# Nanobody mutations at a helical site on an acyl carrier protein

A lone tryptophan marks the site, a largely helical surface of the meromycolate extension acyl carrier protein from Alphaproteobacteria. The binder is a nanobody, and both chains are numbered sequentially. All structures and effects on binding come from computation, not experiment.

Target sequence: MTREAIFNDLNEIFADVLDLGDLSLTEATIADDVEEWDSLSHIRLVVSIEQHYGFKFTTAEIEALKSVGDLVDCIQKKTG

Starting nanobody: EVQLVESGGGLVQPGGSLRLSCTASGMPYIPLEMGWYRQAPGNQRELAATIDLDGNTNYADSVKGRFTISRDKNTVYLQMNSLKPEDTAVYYCHLRAAFLTRGPPHYWGQGTQVTVSS

This is the structural model for those sequences.
Amino acid sequence: MTREAIFNDLNEIFADVLDLGDLSLTEATIADDVEEWDSLSHIRLVVSIEQHYGFKFTTAEIEALKSVGDLVDCIQKKTG
Amino acid sequence: EVQLVESGGGLVQPGGSLRLSCTASGMPYIPLEMGWYRQAPGNQRELAATIDLDGNTNYADSVKGRFTISRDKNTVYLQMNSLKPEDTAVYYCHLRAAFLTRGPPHYWGQGTQVTVSS
Repeated sequence: MTREAIFNDLNEIFADVLDLGDLSLTEATIADDVEEWDSLSHIRLVVSIEQHYGFKFTTAEIEALKSVGDLVDCIQKKTG
Repeated sequence: EVQLVESGGGLVQPGGSLRLSCTASGMPYIPLEMGWYRQAPGNQRELAATIDLDGNTNYADSVKGRFTISRDKNTVYLQMNSLKPEDTAVYYCHLRAAFLTRGPPHYWGQGTQVTVSS
């Protein structure tokens, strides 16, 4: 998948899980940039991404995700 | 606010058992690894047991075979069997988290006292 397609998917997933009307993620976005974030939203985001793309994250993959850009890279690798 | 709520400590006779639990709440991150560290008076805090998301465990040699760590989502349990006076310590819940963070944050509980005495 293209990075643009993945960003579009993630914008929709994150906005839905966080109950926001609109959200524009960037390569540099991290969890601390979104004040509505909590542990339940965090778990729902991961589960929603896994269900949308049909894969599971490993512990090592999650630990390596330092920004949304890393998340997009990981999704490209796993869906590629 | 991130909170680690510990329970299950207390006084027990040698050879007895205790079960510690710790529940993590209020965090924006995924709990990658949860576990227990312990500190006896006059000693440094040392690892007792850890468990990660994949179920991989790590035990200190001094507790291997007697302690069993397990995890259910954001709650970690430590079953402590065949307790010895040397196990007397404050047991601290520990959490290493991640997901869209530049450095993985670490969180500690306030500690629960385990005393093994006749």

Initially, binder Leu100 sits among target Phe14, Trp37, Val68 and Leu71, with Phe99 packed nearby and Arg96 paired with target Glu63. Each design mutates the parent sequence, meaning the best one so far.

## 1. Pro28→Glu/Asp54→Gly/Arg96→Tyr

Predicted affinity falls with Pro28→Glu/Asp54→Gly/Arg96→Tyr, and no reliable complex emerges. In the parent, the CDR1 backbone at Pro28 hydrogen-bonds to target His42, Asp54 in CDR2 bonds to target Thr59, and Arg96 in CDR3 forms a salt bridge with target Glu63. Glycine and tyrosine cannot reproduce the last two interactions, but no mutation can be singled out.

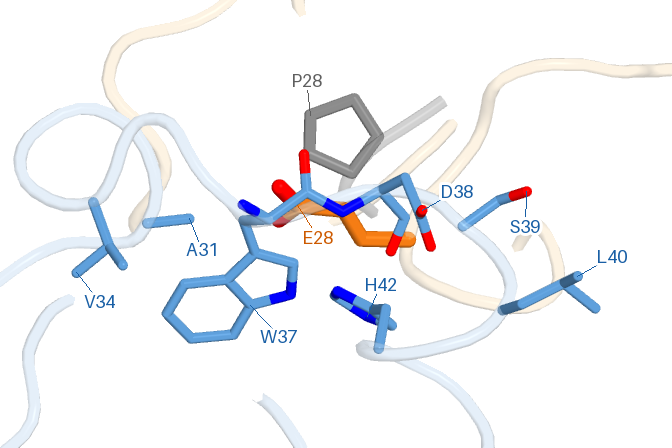
Pro28→Glu overlaid on the parent pose near target Trp37, Ser39 and His42, with the old side chain gray, the new one orange and target residues blue. Each close-up shows one of several predicted models, with close polar atoms joined by dashes; a bond that most other predictions lack is treated as absent in the text.

## 2. Phe99→Ile

Phe99→Ile in CDR3 is expected to hurt, and its placement is uncertain. The parent's ring lies against target His42, Val46, Ile62 and Leu65. Isoleucine is also hydrophobic but probably too small to span them.

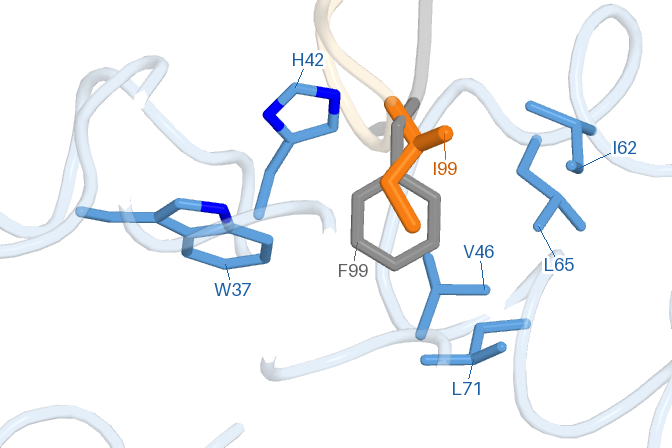
Phe99→Ile near target His42, Val46, Ile62 and Leu65.

## 3. Leu100→Ile

With Leu100→Ile, predicted affinity is lower and docking is unreliable. This CDR3 leucine contacts target Phe14, Ile30, Trp37, Leu65, Ser67, Val68 and Leu71, while forming backbone hydrogen bonds with Ala31 and Leu65. Isoleucine has the same size but branches nearer the backbone, which suggests a pocket selective for shape.

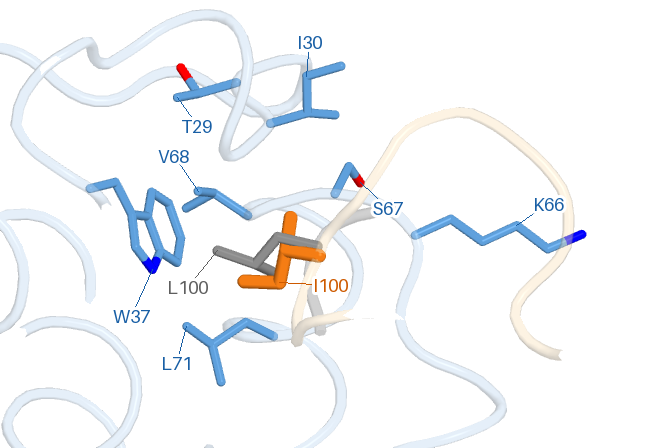
Leu100→Ile near target Ile30, Trp37, Val68 and Leu71.

## 4. Pro104→Thr

Pro104→Thr in CDR3 is expected to help and joins the parent sequence. Proline has no stable contact, and threonine only grazes target Lys66. In CDR2, however, Leu53 and Asp54 gain backbone hydrogen bonds to target Thr59, and Leu53 meets target Ile62. Releasing the proline's constraint may let the binder settle differently.

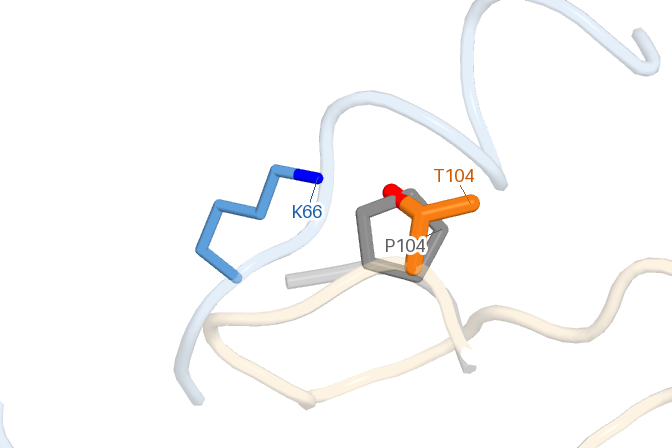
Pro104→Thr beside target Lys66.

## 5. Asn56→Ser/Arg96→Tyr/Thr104→Pro

Asn56→Ser/Arg96→Tyr/Thr104→Pro sharply lowers predicted affinity and yields no dependable pose. Asn56 in CDR2 has no lasting contact to lose. The other mutations remove the charge facing target Glu63 and undo design 4, so both are plausible causes.

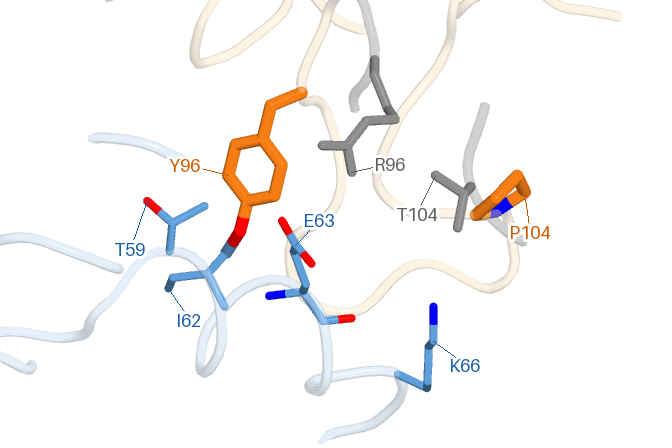
Arg96→Tyr and Thr104→Pro near target Ile62, Glu63 and Lys66.

## 6. Ile30→Ala

For binder Ile30→Ala in CDR1, predicted affinity falls and the binding mode is unresolved. Isoleucine rests against target His42 and Val46, and a single methyl group probably covers too little of that surface.

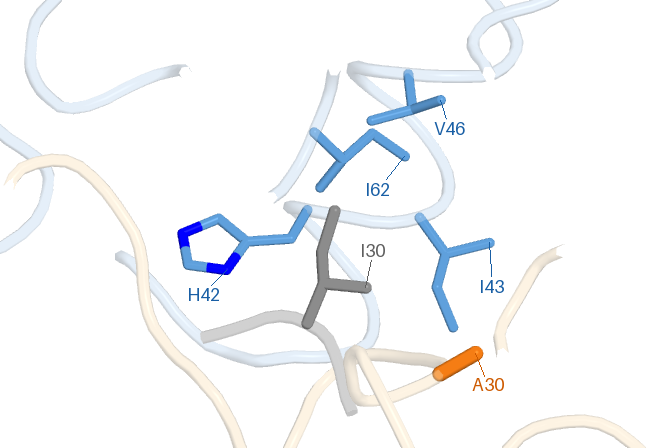
Binder Ile30→Ala overlaid on the parent pose near target His42, Val46 and Ile62.

## 7. Ile30→Val/Leu32→Ile/Arg102→Pro

Predicted affinity rises with Ile30→Val/Leu32→Ile/Arg102→Pro, which becomes the parent. In CDR1, Val30 keeps target His42 and trades Val46 for Ile62, while Ile32 keeps target Ile62 and Glu63 but leaves Thr59. In CDR3, Pro102 packs against target Ile30, which arginine only brushed.

Binder Ala98 also gains contact with target Glu63, and Thr101 a backbone bond with target Lys66, while Leu53 and Leu100 lose packing against target Ile62 and Leu65, respectively. Compact side chains may fit better here, although their separate contributions are unknown.

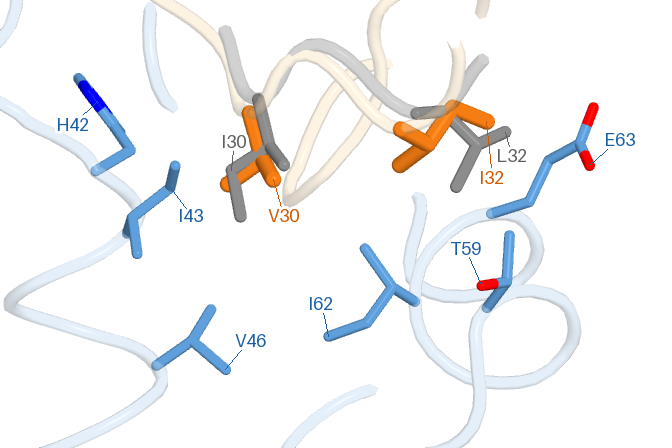
Binder Leu32→Ile and Ile30→Val near target His42, Thr59, Ile62 and Glu63.

## 8. Phe99→Pro

Phe99→Pro is expected to hurt greatly, with no credible complex. The parent's ring now contacts target Val46, Ile62, Leu65 and Leu71. Like isoleucine, proline offers less surface, and it may also distort the backbone beside binder Leu100.

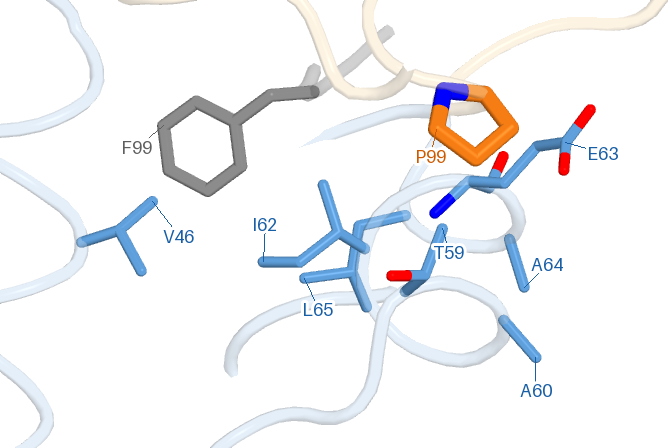
Phe99→Pro overlaid on the parent pose near target Val46, Ile62 and Leu65.

## 9. Asp52→His/Leu53→Ile/Asp54→Tyr

Predicted affinity is far lower for Asp52→His/Leu53→Ile/Asp54→Tyr, and the pose is uncertain. In the parent's CDR2, Asp52 and Leu53 skim target Thr59, while Asp54 hydrogen-bonds to its side chain and backbone. Bulky rings may disrupt this close polar fit.

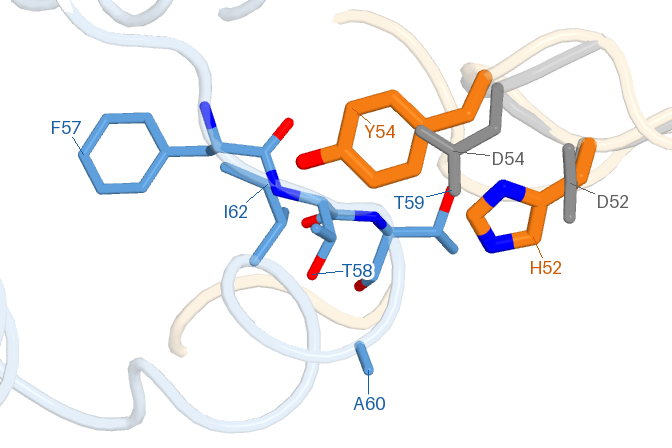
Asp54→Tyr and Asp52→His overlaid on the parent pose near target Thr58, Thr59 and Ala60.

## 10. Tyr29→Thr/Asn56→Asp/Pro105→Leu

Tyr29→Thr/Asn56→Asp/Pro105→Leu raises predicted affinity and is carried forward. In CDR1, tyrosine's packing against target Ala31 and hydrogen bond to Asp32 give way to faint threonine contacts with target Ser39 and His42. Binder positions 56 and 105, the latter in CDR3, have no persistent contacts before or after.

The gain may be indirect: binder Ile32 now meets target Thr59, and Thr104 packs against and hydrogen-bonds to target Glu63.

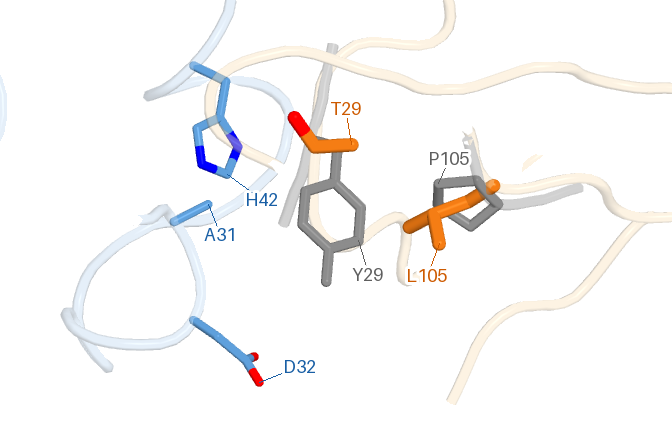
Tyr29→Thr and Pro105→Leu, with target Ala31, Asp32 and His42.

## 11. Gly103→Glu

Gly103→Glu in CDR3 is expected to help and enters the parent sequence. Neither residue holds a contact with the target, and binder Pro28 loses its backbone bond to target His42. The contacts do not explain the gain.

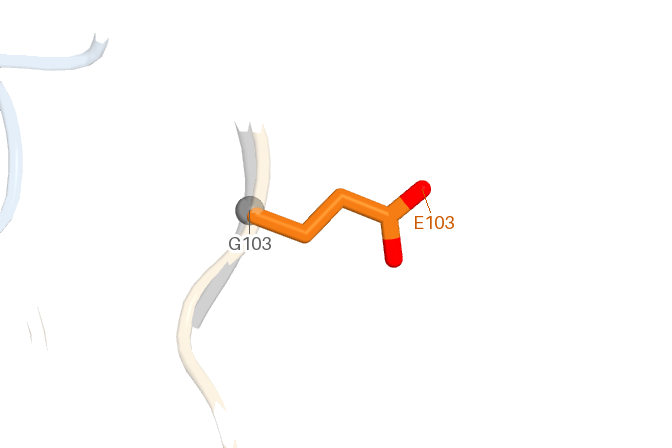
Gly103→Glu, with no target residue close enough to draw.

## 12. Thr29→Asn

Under binder Thr29→Asn, predicted affinity falls. Threonine lightly touches target Trp37 and His42, and asparagine just reaches Ala31 and His42. Binder Pro28 loses a backbone bond to target Trp37, and Phe99 shifts its packing from Trp37 to His42. Weaker engagement of the tryptophan may account for the loss.

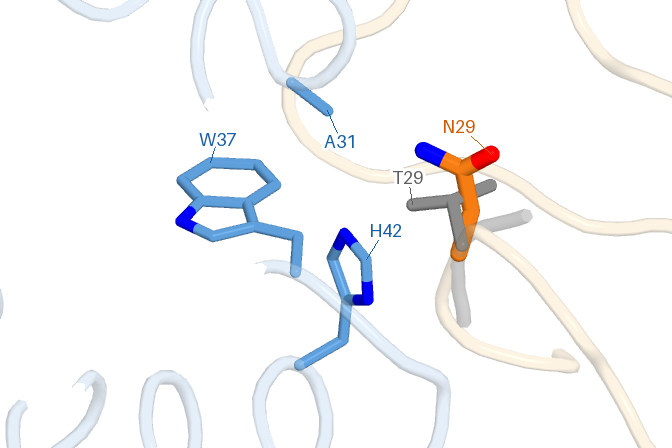
Binder Thr29→Asn near target Ala31, Trp37 and His42.

## 13. Met27→Ser/Leu100→Asp/Thr104→Tyr

Met27→Ser/Leu100→Asp/Thr104→Tyr causes a large fall in predicted affinity and leaves no trustworthy pose. Met27 in CDR1 only brushes target His42, but Leu100 fills the hydrophobic pocket and Thr104 bonds to target Glu63. Burying a charge in that pocket is the likeliest cost, though it is not tested alone.

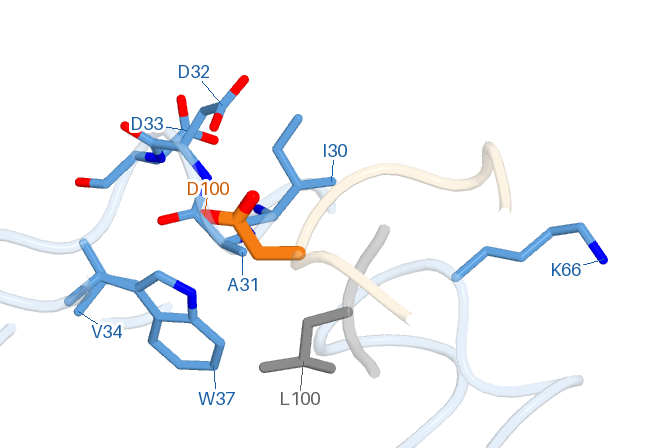
Leu100→Asp overlaid on the parent pose near target Ile30, Ala31 and Trp37.

## 14. Thr29→Tyr/Ile32→Leu/Arg96→Lys

With Thr29→Tyr/Ile32→Leu/Arg96→Lys, predicted affinity is much lower. Tyrosine restores contacts with target Ala31, Asp32 and His42. Leucine keeps target Thr59, Ile62 and Glu63, and lysine preserves the salt bridge. Binder Val30 gains target Ile62, while Ala98 loses Glu63. The added contacts evidently do not ensure a better fit.

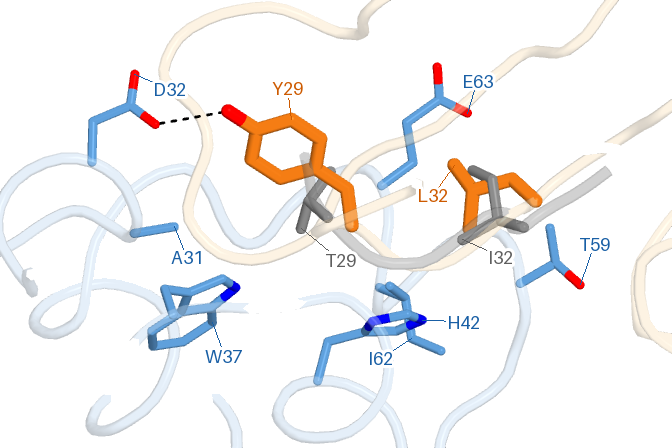
Binder Ile32→Leu and Thr29→Tyr near target Ala31, Asp32, His42 and Glu63.

## 15. Thr104→Arg

Predicted affinity falls steeply with Thr104→Arg. Threonine's bond and packing with target Glu63 disappear, and arginine finds no stable partner despite its complementary charge. Binder Pro28 also loses target Trp37 and Ile32 loses Thr59, although Thr101 gains a backbone bond with target Lys66. A short hydroxyl side chain appears to suit this geometry better.

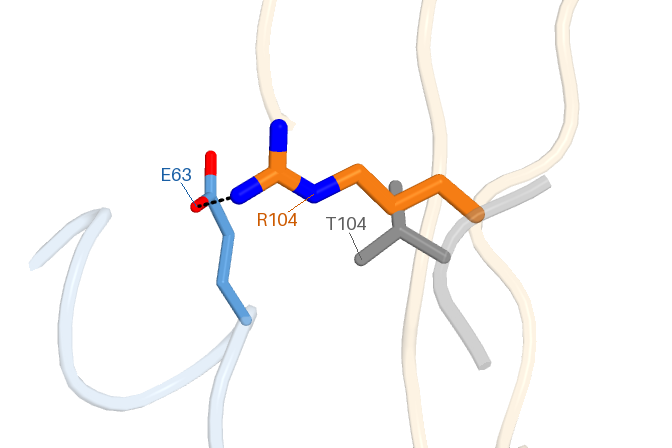
Thr104→Arg beside target Glu63.

## 16. Ala98→Ile

Ala98→Ile in CDR3 is expected to hurt substantially. Both residues contact target Glu63, but with isoleucine present, binder Thr104 loses its bond and packing there. The backbone bond of binder Pro28 moves from target Trp37 to His42. The extra bulk probably crowds the glutamate's surroundings.

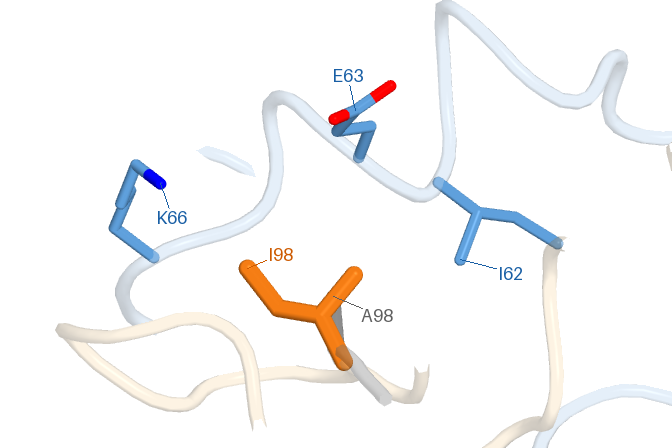
Ala98→Ile near target Ile62, Glu63 and Lys66.

## 17. Thr29→Tyr/Ile32→Leu/Pro102→Glu

Thr29→Tyr/Ile32→Leu/Pro102→Glu leaves predicted affinity far lower. Tyr29 and Leu32 contact the target as in design 14, and Glu102 exchanges proline's packing against target Ile30 for a backbone bond to Lys66. Binder Met27 and Pro28 gain bonds to target Ser39 and His42, but Ala98 again loses Glu63. The repetition casts suspicion on the shared CDR1 mutations.

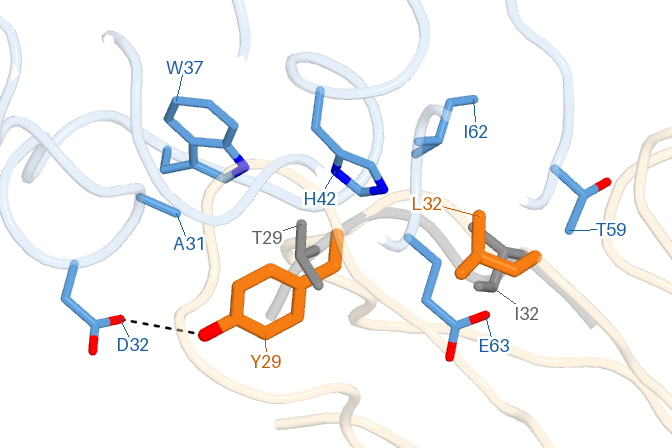
Binder Ile32→Leu and Thr29→Tyr near target Asp32, Trp37, Thr59 and Ile62.

## 18. Ala98→Tyr

For Ala98→Tyr, predicted affinity falls sharply and no convincing pose is found. Alanine sits directly against target Glu63. Together with the isoleucine result, this suggests little room for a larger side chain.

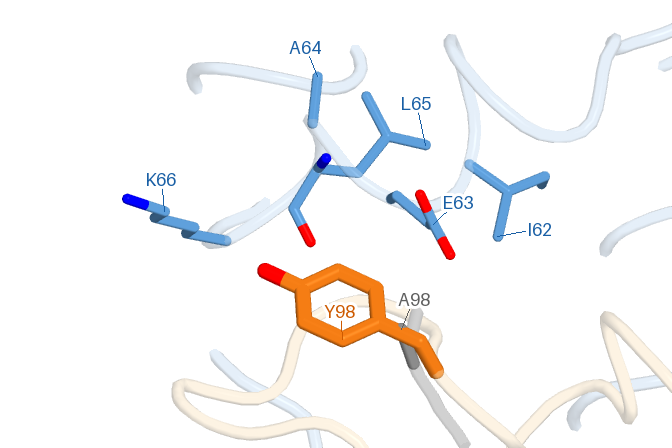
Ala98→Tyr near target Ile62, Glu63 and Lys66.

## 19. Ile32→Leu/Arg96→Lys/Thr104→Pro

Ile32→Leu/Arg96→Lys/Thr104→Pro is expected to hurt. Leucine retains target Thr59, Ile62 and Glu63, and lysine keeps the salt bridge. Proline still touches Glu63 but lacks threonine's hydroxyl bond, a plausible cost. The loss is smaller than in design 14, which hints that Tyr29 contributes there.

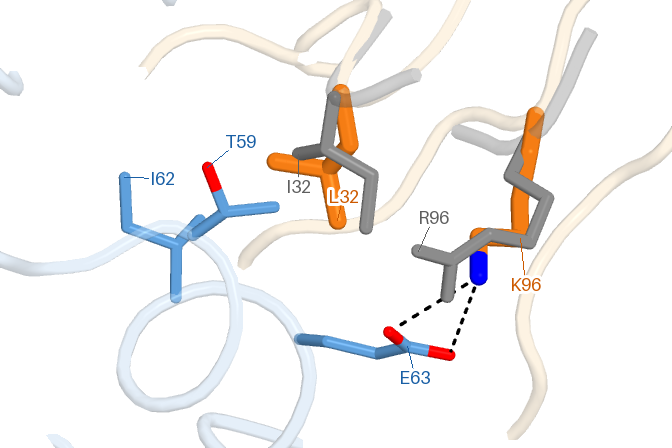
Binder Ile32→Leu and Arg96→Lys near target Thr59, Ile62 and Glu63.

## What the target favors

Design 11 is the best overall, with a confidently modelled interface and far higher predicted affinity than the start. It carries Tyr29→Thr/Ile30→Val/Leu32→Ile/Asn56→Asp/Arg102→Pro/Gly103→Glu/Pro104→Thr/Pro105→Leu.

Final nanobody: EVQLVESGGGLVQPGGSLRLSCTASGMPTVPIEMGWYRQAPGNQRELAATIDLDGDTNYADSVKGRFTISRDKNTVYLQMNSLKPEDTAVYYCHLRAAFLTPETLHYWGQGTQVTVSS

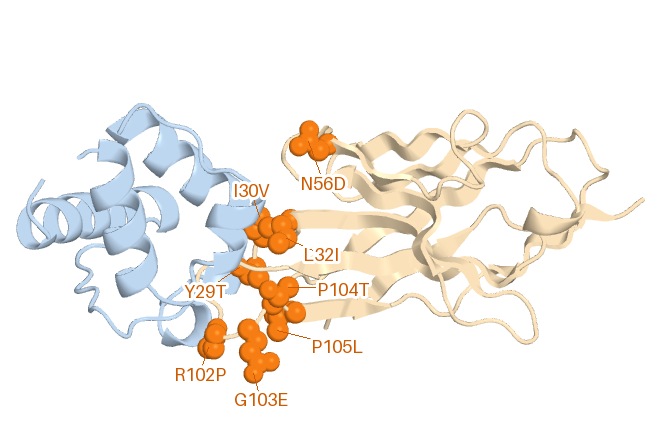
The final complex, with the target pale blue, the binder pale orange and side chains that differ from the start as orange spheres.

The predictions favor a hydrophobic CDR3 anchor, with Leu100 among target Phe14, Trp37, Val68 and Leu71, and the Phe99 ring across target Trp37, Leu45, Val46, Ile62 and Leu65. Around target Glu63, they favor a positive Arg96, a small Ala98 and the short hydroxyl side chain of Thr104.

The supporting positions, mostly tested in combination, suit compact residues: Thr29 near target Trp37, Val30 against His42, Ile32 against Thr59, Ile62 and Glu63, and Pro102 against target Ile30. Binder Asp54 supplies hydrogen bonds to target Thr59.

The predictions disfavor shrinking Phe99, reshaping Leu100, enlarging Ala98, cutting binder position 30 to alanine, and placing asparagine at 29 or proline or arginine at 104. Combinations that restore Tyr29, remove the charge at 96 or put rings into CDR2 also fare poorly.